# Designing a helical minibinder against a Salipaludibacillus lipoprotein

The chosen site on the small peptidoglycan-associated lipoprotein from Salipaludibacillus posed a problem of mixed chemistry. Acidic and amide side chains lay beside tyrosines and aliphatic residues, so an 81-residue binder had to meet polar and nonpolar surface at once. All structures and outcomes described here were computed, and none was measured.

Target sequence: MSRMLLIIFMSSCFYLTSCGSQAIVSNYPFLDTDGEEDTAVTILFSDDHDYSTENNYYDALIDVQQKHPNKLSNVNIVSQTDTELVQFYEIEQFPTLLLVDDLEVMLRIEGEKDVTSIYSKLDSTVKKQQERSS

Starting binder: MSKEEIVEELKKLLPEIKKKDAELMKERFTYKFTEEDLEIFKKFKFLYEKAKELGINEGKEEFEYGFTLTKRQMLFYLLQQ

Computed backbone of the complex, before any changes:
Amino acid sequence: MSRMLLIIFMSSCFYLTSCGSQAIVSNYPFLDTDGEEDTAVTILFSDDHDYSTENNYYDALIDVQQKHPNKLSNVNIVSQTDTELVQFYEIEQFPTLLLVDDLEVMLRIEGEKDVTSIYSKLDSTVKKQQERSS
Amino acid sequence: MSKEEIVEELKKLLPEIKKKDAELMKERFTYKFTEEDLEIFKKFKFLYEKAKELGINEGKEEFEYGFTLTKRQMLFYLLQQ
Repeated sequence: MSRMLLIIFMSSCFYLTSCGSQAIVSNYPFLDTDGEEDTAVTILFSDDHDYSTENNYYDALIDVQQKHPNKLSNVNIVSQTDTELVQFYEIEQFPTLLLVDDLEVMLRIEGEKDVTSIYSKLDSTVKKQQERSS
Repeated sequence: MSKEEIVEELKKLLPEIKKKDAELMKERFTYKFTEEDLEIFKKFKFLYEKAKELGINEGKEEFEYGFTLTKRQMLFYLLQQ
């Protein structure tokens, strides 16, 4: 008898955790692309105390912008102090770069990486996004 | 330019780099960098790279911080084009 009550109670708790996506857009309006399918959001999660690990991310983003002008729309830098967004995307390392479309993560790059690795992943993902949207 | 002149010029430019980064972070979607701002970013970047090449250790951590800020600022300048 009591074990069945515990199972039902535990199942109910899991359902309550699934409703966060509407609230996150309210607090971070840049995530709302107003229904435009072609607009990926670029988010770099930055640690205010250690910028030096971010250099290669900026170099790679600059290179992508120069090769694909106007394909890096809606670039946002988010501090480690934006705990709601950090928790929503489960960010555990800084820097972390995300490309998101309709809140869905299309690309996740975590930690200190070389420019070539970051660029290659960004370039590939931007090309896939263009092919879907053309 | 001597090593001492490079350090003094980096020290002179660093407060402006920090000020522009603070303005960027406050108004990310509406802040616009001018061509004059870009020249300051390029100059700091050039001097920092020269200081690194010459093995200058004075102010290294602060100047590396400023160097990263110039890259972030140059990225947003390009995005505004």

The starting design bound mainly through helix 3. Binder T68 and K71 faced target N55 and Y58, while binder L75, F76 and L79 covered target L61, I62, V75 and I77. Substitutions always refer to the binder, and each mutant was made from, and compared with, the best design so far.

## Helix 3 and the neighbouring loop

In F67→N + L79→I, the original phenylalanine had rested on target N55, and the leucine on target Q65, L72 and V75. Predicted affinity was essentially unchanged, and the starting design was kept. The asparagine made no lasting contact, while the isoleucine traded target L72 for S73. The phenylalanine was probably dispensable, and the isoleucine a reasonable aliphatic stand-in.

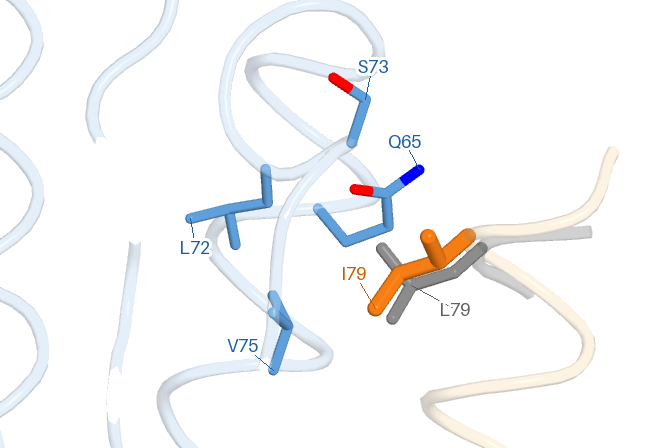
L79→I beside target Q65, L72, S73 and V75, with the old side chain gray, the new one orange and target residues blue. Only one of the repeated predictions is pictured each time, with dashes for its possible hydrogen bonds; the text follows the consensus of the predictions, so the two can differ.

F76→Y + L79→D altered that leucine again, along with the phenylalanine lying against target V75 and I77. Predicted affinity fell sharply. The binder shifted, the tyrosine lost hold of the target, and the aspartate hydrogen-bonded to the backbone of target N74 and V75. Those bonds apparently could not repay the lost nonpolar packing.

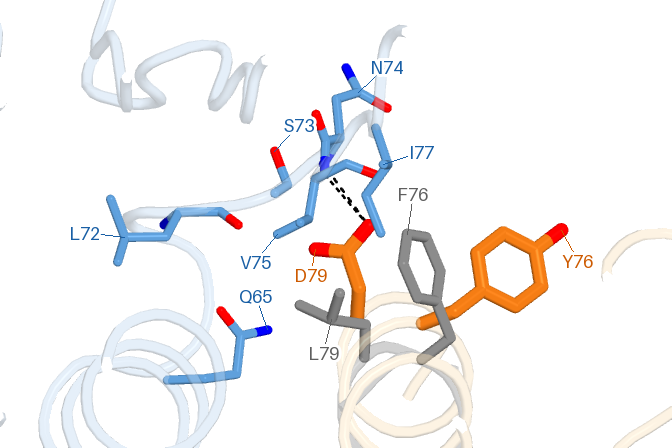
L79→D + F76→Y near target Q65, L72, N74, V75 and I77.

F29→L + Y65→K replaced a loop residue touching target F30 and N76 and a tyrosine set against target Y51. This mutant came out ahead in the prediction and became the best design so far. The leucine had no stable contact, and the lysine only grazed target N55. Elsewhere, binder K45 gained a salt bridge to target D63, the binder G66 backbone bonded to target N55, and binder T68 reached target E54. Shedding two rings may have let the helix settle differently, but neither substitution could be credited alone.

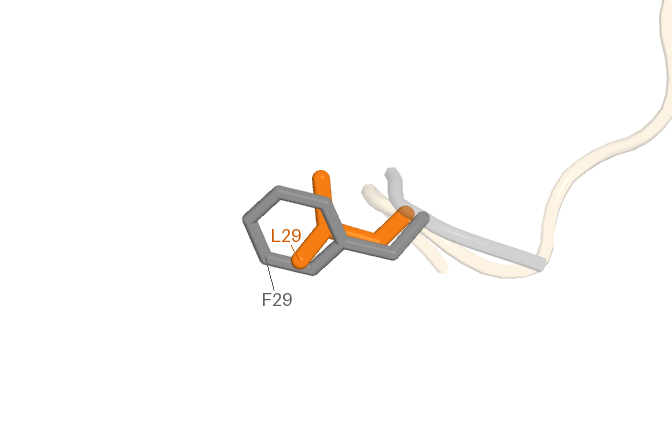
F29→L, with the old binder laid onto the new pose and no target residue close enough to draw.

## The middle of helix 3

F63→D + K71→R + L75→D + L78→R changed the lysine paired with target D59, the leucine on target L61 and I62, and two residues at the fringe of the site. The combination was predicted to be very harmful, and no reliable bound arrangement emerged. Burying an aspartate against aliphatic side chains was a plausible cause.

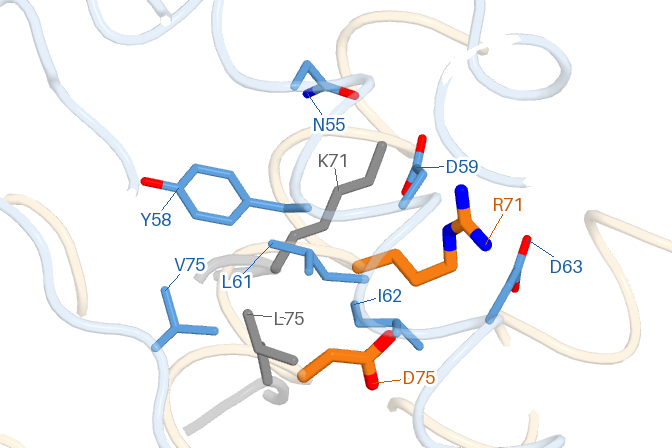
K71→R + L75→D laid onto the earlier design's pose, near target N55, D59, L61 and I62.

F67→V + L75→F exchanged a residue now only brushing target N55 and the same leucine on target L61 and I62. Predicted affinity was lower. The new ring additionally reached target L72 and V75, but the binder moved and its K71 lost a hydrogen bond to target N55. Extra bulk may have unseated the helix despite the wider packing.

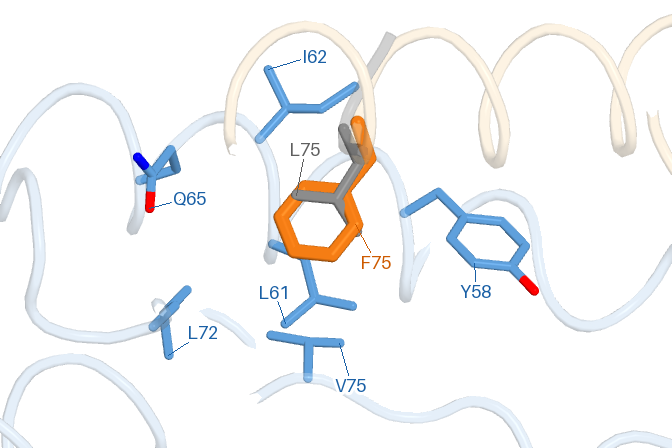
L75→F among target Y58, L61, I62, L72 and V75.

In F63→R + T68→Y, the phenylalanine had skimmed target N55 and D59, while the threonine had contacted target Y51, E54, N55 and Y58 and hydrogen-bonded to N55. The mutant came out behind in the prediction. The arginine found no partner, and the tyrosine bonded to target E54 instead of N55 in a shifted pose. This position seemed better suited to a small hydroxyl side chain.

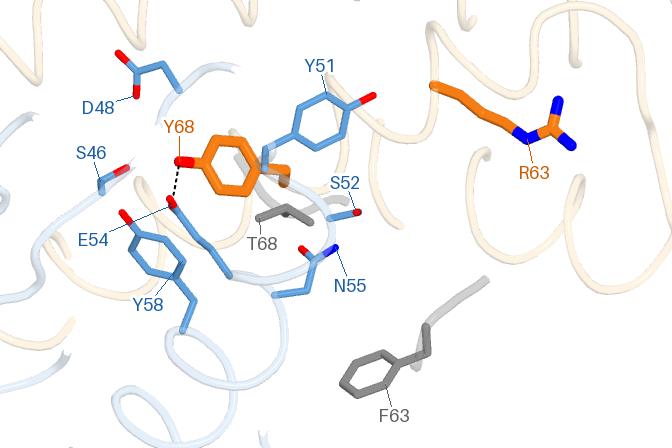
T68→Y + F63→R, with target Y51, E54, N55 and Y58.

## The flanks and the aliphatic patch

E49→K + F63→L + K65→R + L79→Y combined three positions having little or no target contact with the leucine on target Q65 and V75. Predicted affinity dropped steeply. The arginine met target Y51 and the tyrosine bonded to the backbone of target L61, but the binder was displaced. The tyrosine may have been too large for its place.

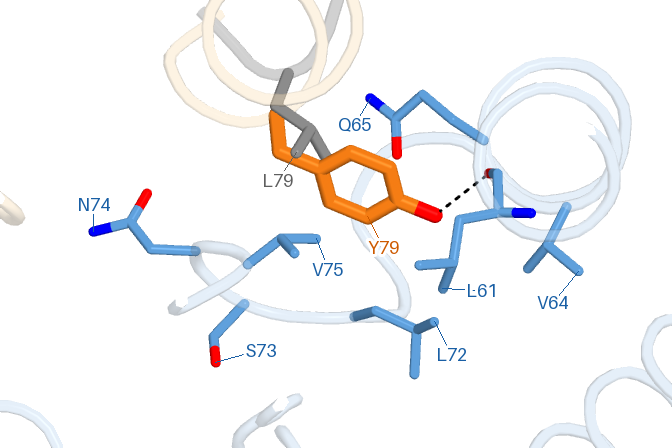
L79→Y beside target L61, Q65, L72 and V75.

E64→K + G66→R + R72→K + L79→H involved a peripheral glutamate, the glycine bonded to target N55, and that same leucine. It also replaced an arginine that bridged to target E54, hydrogen-bonded to Y58 and lay against Y51 and I77. The mutant was far inferior by the score and had no dependable pose. Lysine keeps the charge but not arginine's flat, multiply bonding head, which may have contributed.

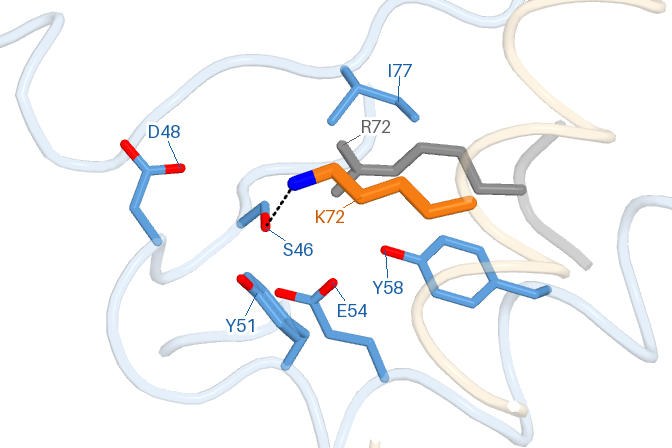
R72→K near target Y51, E54, Y58 and I77.

R72→L + L75→A removed that arginine's polar links and shortened the leucine on target L61 and I62. Predicted affinity was much lower, and the binder could not be placed with confidence. Losing a salt bridge and nonpolar bulk together probably left the helix poorly anchored.

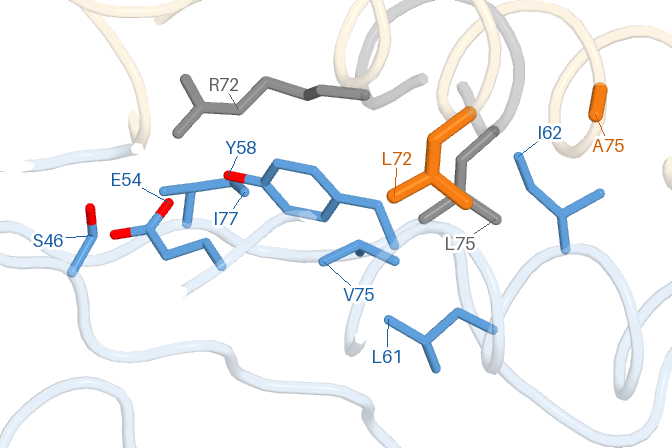
R72→L + L75→A among target E54, Y58, L61 and I62.

F67→Y + L75→V revisited the light contact with target N55 and the leucine over target L61 and I62. The pair was predicted to be harmful. The tyrosine made no persistent contact, while the valine kept both partners and added target Y58 as the pose shifted. Together with the phenylalanine mutant, this suggested that leucine's shape mattered as well as its hydrophobicity.

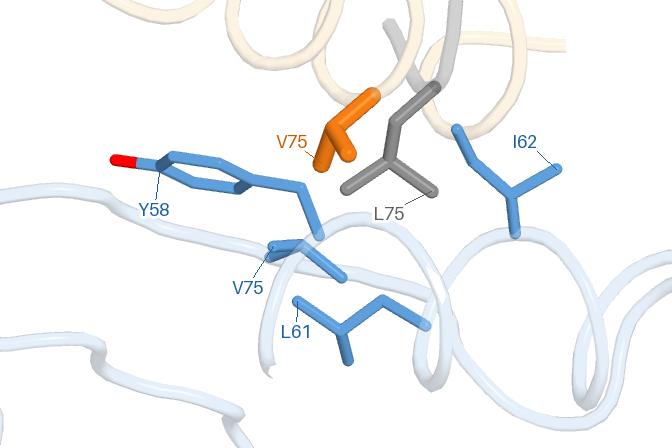
L75→V beside target Y58, L61, I62 and V75.

## The polar rim and the helix face

K45→R + G66→Q altered the salt bridge to target D63 and the backbone hydrogen bond to target N55. Predicted affinity fell. Neither new residue held a contact, and binder T68 left target E54. The lost polar links may have contributed, or glutamine may have hindered the close approach that glycine allowed.

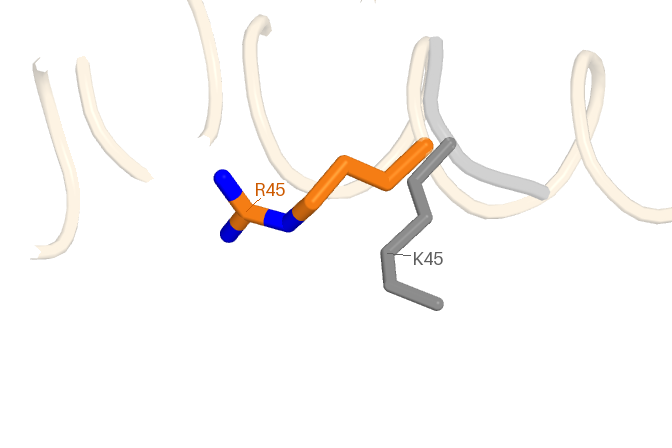
K45→R, with the old binder laid onto the new pose and no target residue near enough to show.

F67→R + L75→K + F76→S + L78→R replaced the two residues covering target L61, I62, V75 and I77, plus two marginal ones. This mutant finished far behind in the prediction, without a credible pose. Charged and small polar groups presumably could not cover the aliphatic patch.

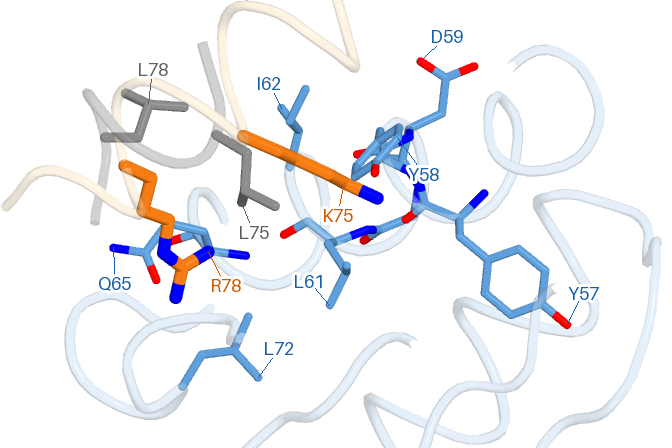
L75→K + L78→R laid onto the earlier design's pose, near target Y58, L61, I62 and Q65.

F63→I + K65→F + G66→L + L75→F changed three residues near target N55 and the leucine on target L61 and I62. Predicted affinity was far lower, and the bound arrangement was uncertain. Phenylalanine at 75 had still given a pose earlier, so the other substitutions, perhaps by crowding target N55, probably added to the damage.

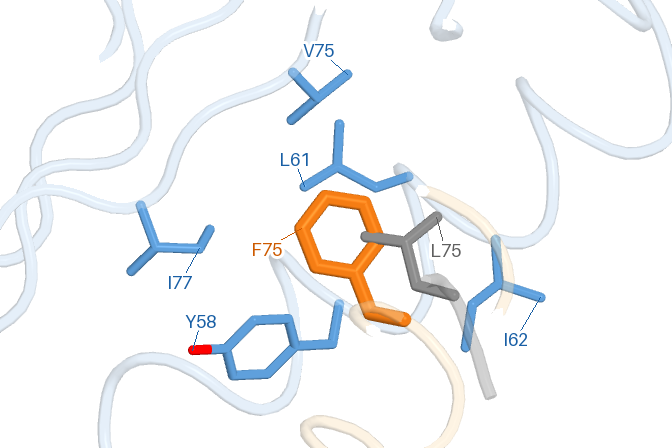
L75→F with target Y58, L61, I62, V75 and I77.

F63→L + E64→R + G66→A + F76→I again changed three neighbours of target N55, this time with the ring on target V75 and I77. The set was predicted to be strongly harmful. The binder shifted, the alanine lacked the backbone bond, and the isoleucine reached only target I77. It may have been too short to span both strand residues.

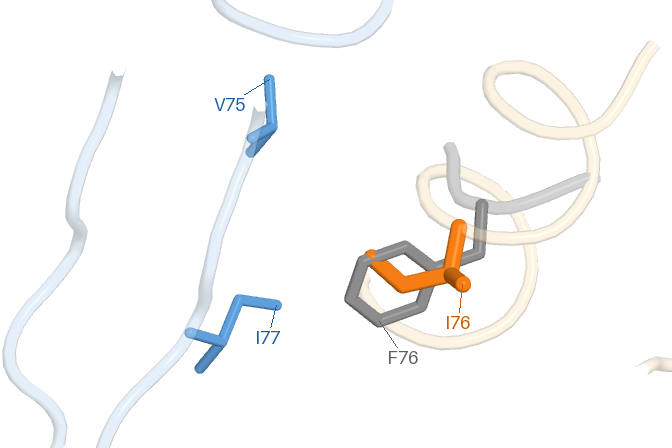
F76→I beside target V75 and I77.

E64→K + K71→F + M74→I + L79→R took away the peripheral glutamate, the salt bridge to target D59, a methionine on target I62 and the leucine on target Q65 and V75. Predicted affinity fell heavily, and no trustworthy pose was found. Leaving the target's aspartate unpaired and bringing charge to its valine were both possible causes.

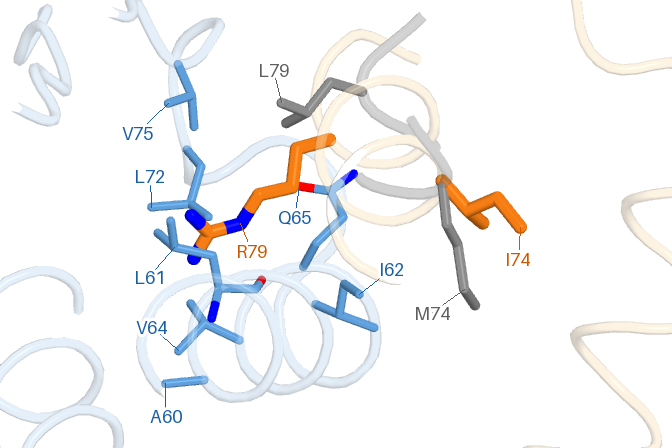
L79→R + M74→I laid onto the earlier design's pose, near target I62, Q65, L72 and V75.

## The binder loop and the edges of the patch

In R28→L + F76→L, the arginine had hydrogen-bonded to target Y51 and the phenylalanine had covered target V75 and I77. The mutant came out far behind in the prediction. The loop leucine made no firm contact, and the helix leucine scarcely reached target I77. As with the other replacements at 76, weaker cover of the strand was a likely factor.

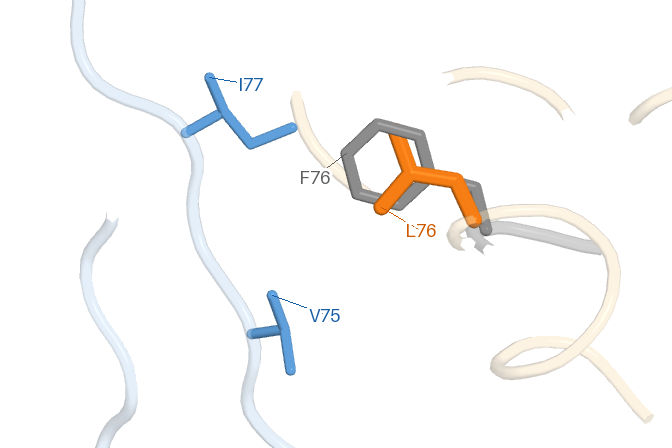
F76→L beside target V75 and I77.

Y31→I + F41→I + M74→Y + Q80→S changed three residues with no steady hold on the target and the methionine on target I62. Predicted affinity rose, and the mutant became the best design so far. The tyrosine stayed on target I62, and the other three remained out of contact. Binder M25, L29 and E64 gained contacts with target I77, N74 and S52, respectively, while the polar links from binder K45 and G66 disappeared. The contacts did not clearly explain the gain or single out one substitution.

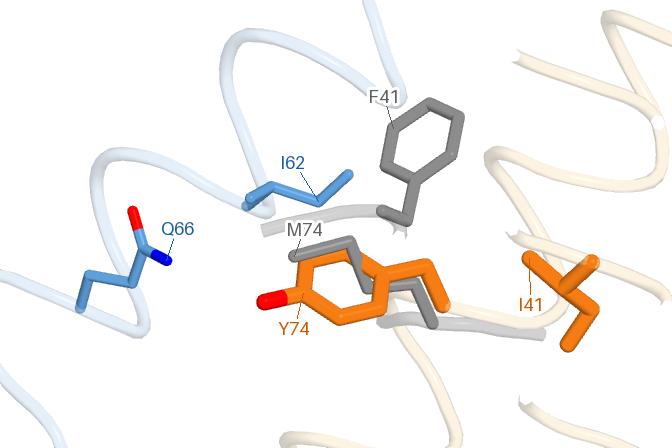
M74→Y + F41→I, with target I62 and Q66.

## What the site favored

The best design overall carried F29→L + Y31→I + F41→I + Y65→K + M74→Y + Q80→S. Its predicted affinity was far higher than that of the starting design, and its interface was modelled with confidence.

Final binder: MSKEEIVEELKKLLPEIKKKDAELMKERLTIKFTEEDLEIIKKFKFLYEKAKELGINEGKEEFEKGFTLTKRQYLFYLLSQ

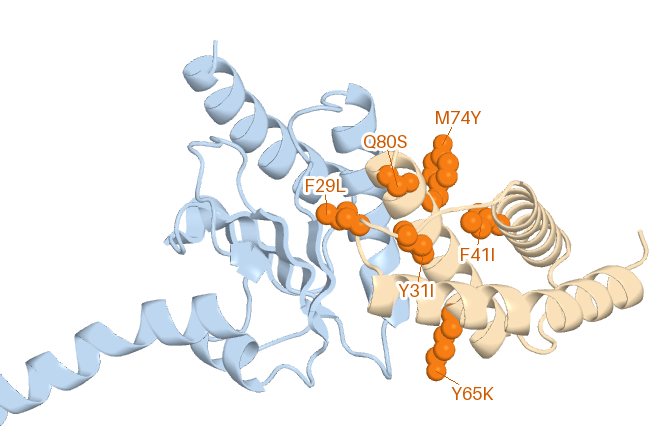
The final complex, with the target pale blue, the binder pale orange and side chains that differ from the start as orange spheres.

The predictions favored a helix 3 with a polar section followed by a nonpolar one, although every mutant combined substitutions, so individual preferences remained inferences. The polar section called for small, hydrogen-bonding T68 at target N55, K71 to pair with target D59, and R72 to engage target E54 and Y58. The nonpolar section called for L75 on target L61 and I62, F76 across target V75 and I77, and leucine or isoleucine at 79.

Peripheral positions such as 29, 65 and 74 accepted change. Glycine remained the safest choice at 66, though its hydrogen bond was dispensable. The predictions argued against charge at 75 or 79, resizing the side chain at 75, replacing the phenylalanine at 76, and large rings at 68 or 79, even when these added contacts.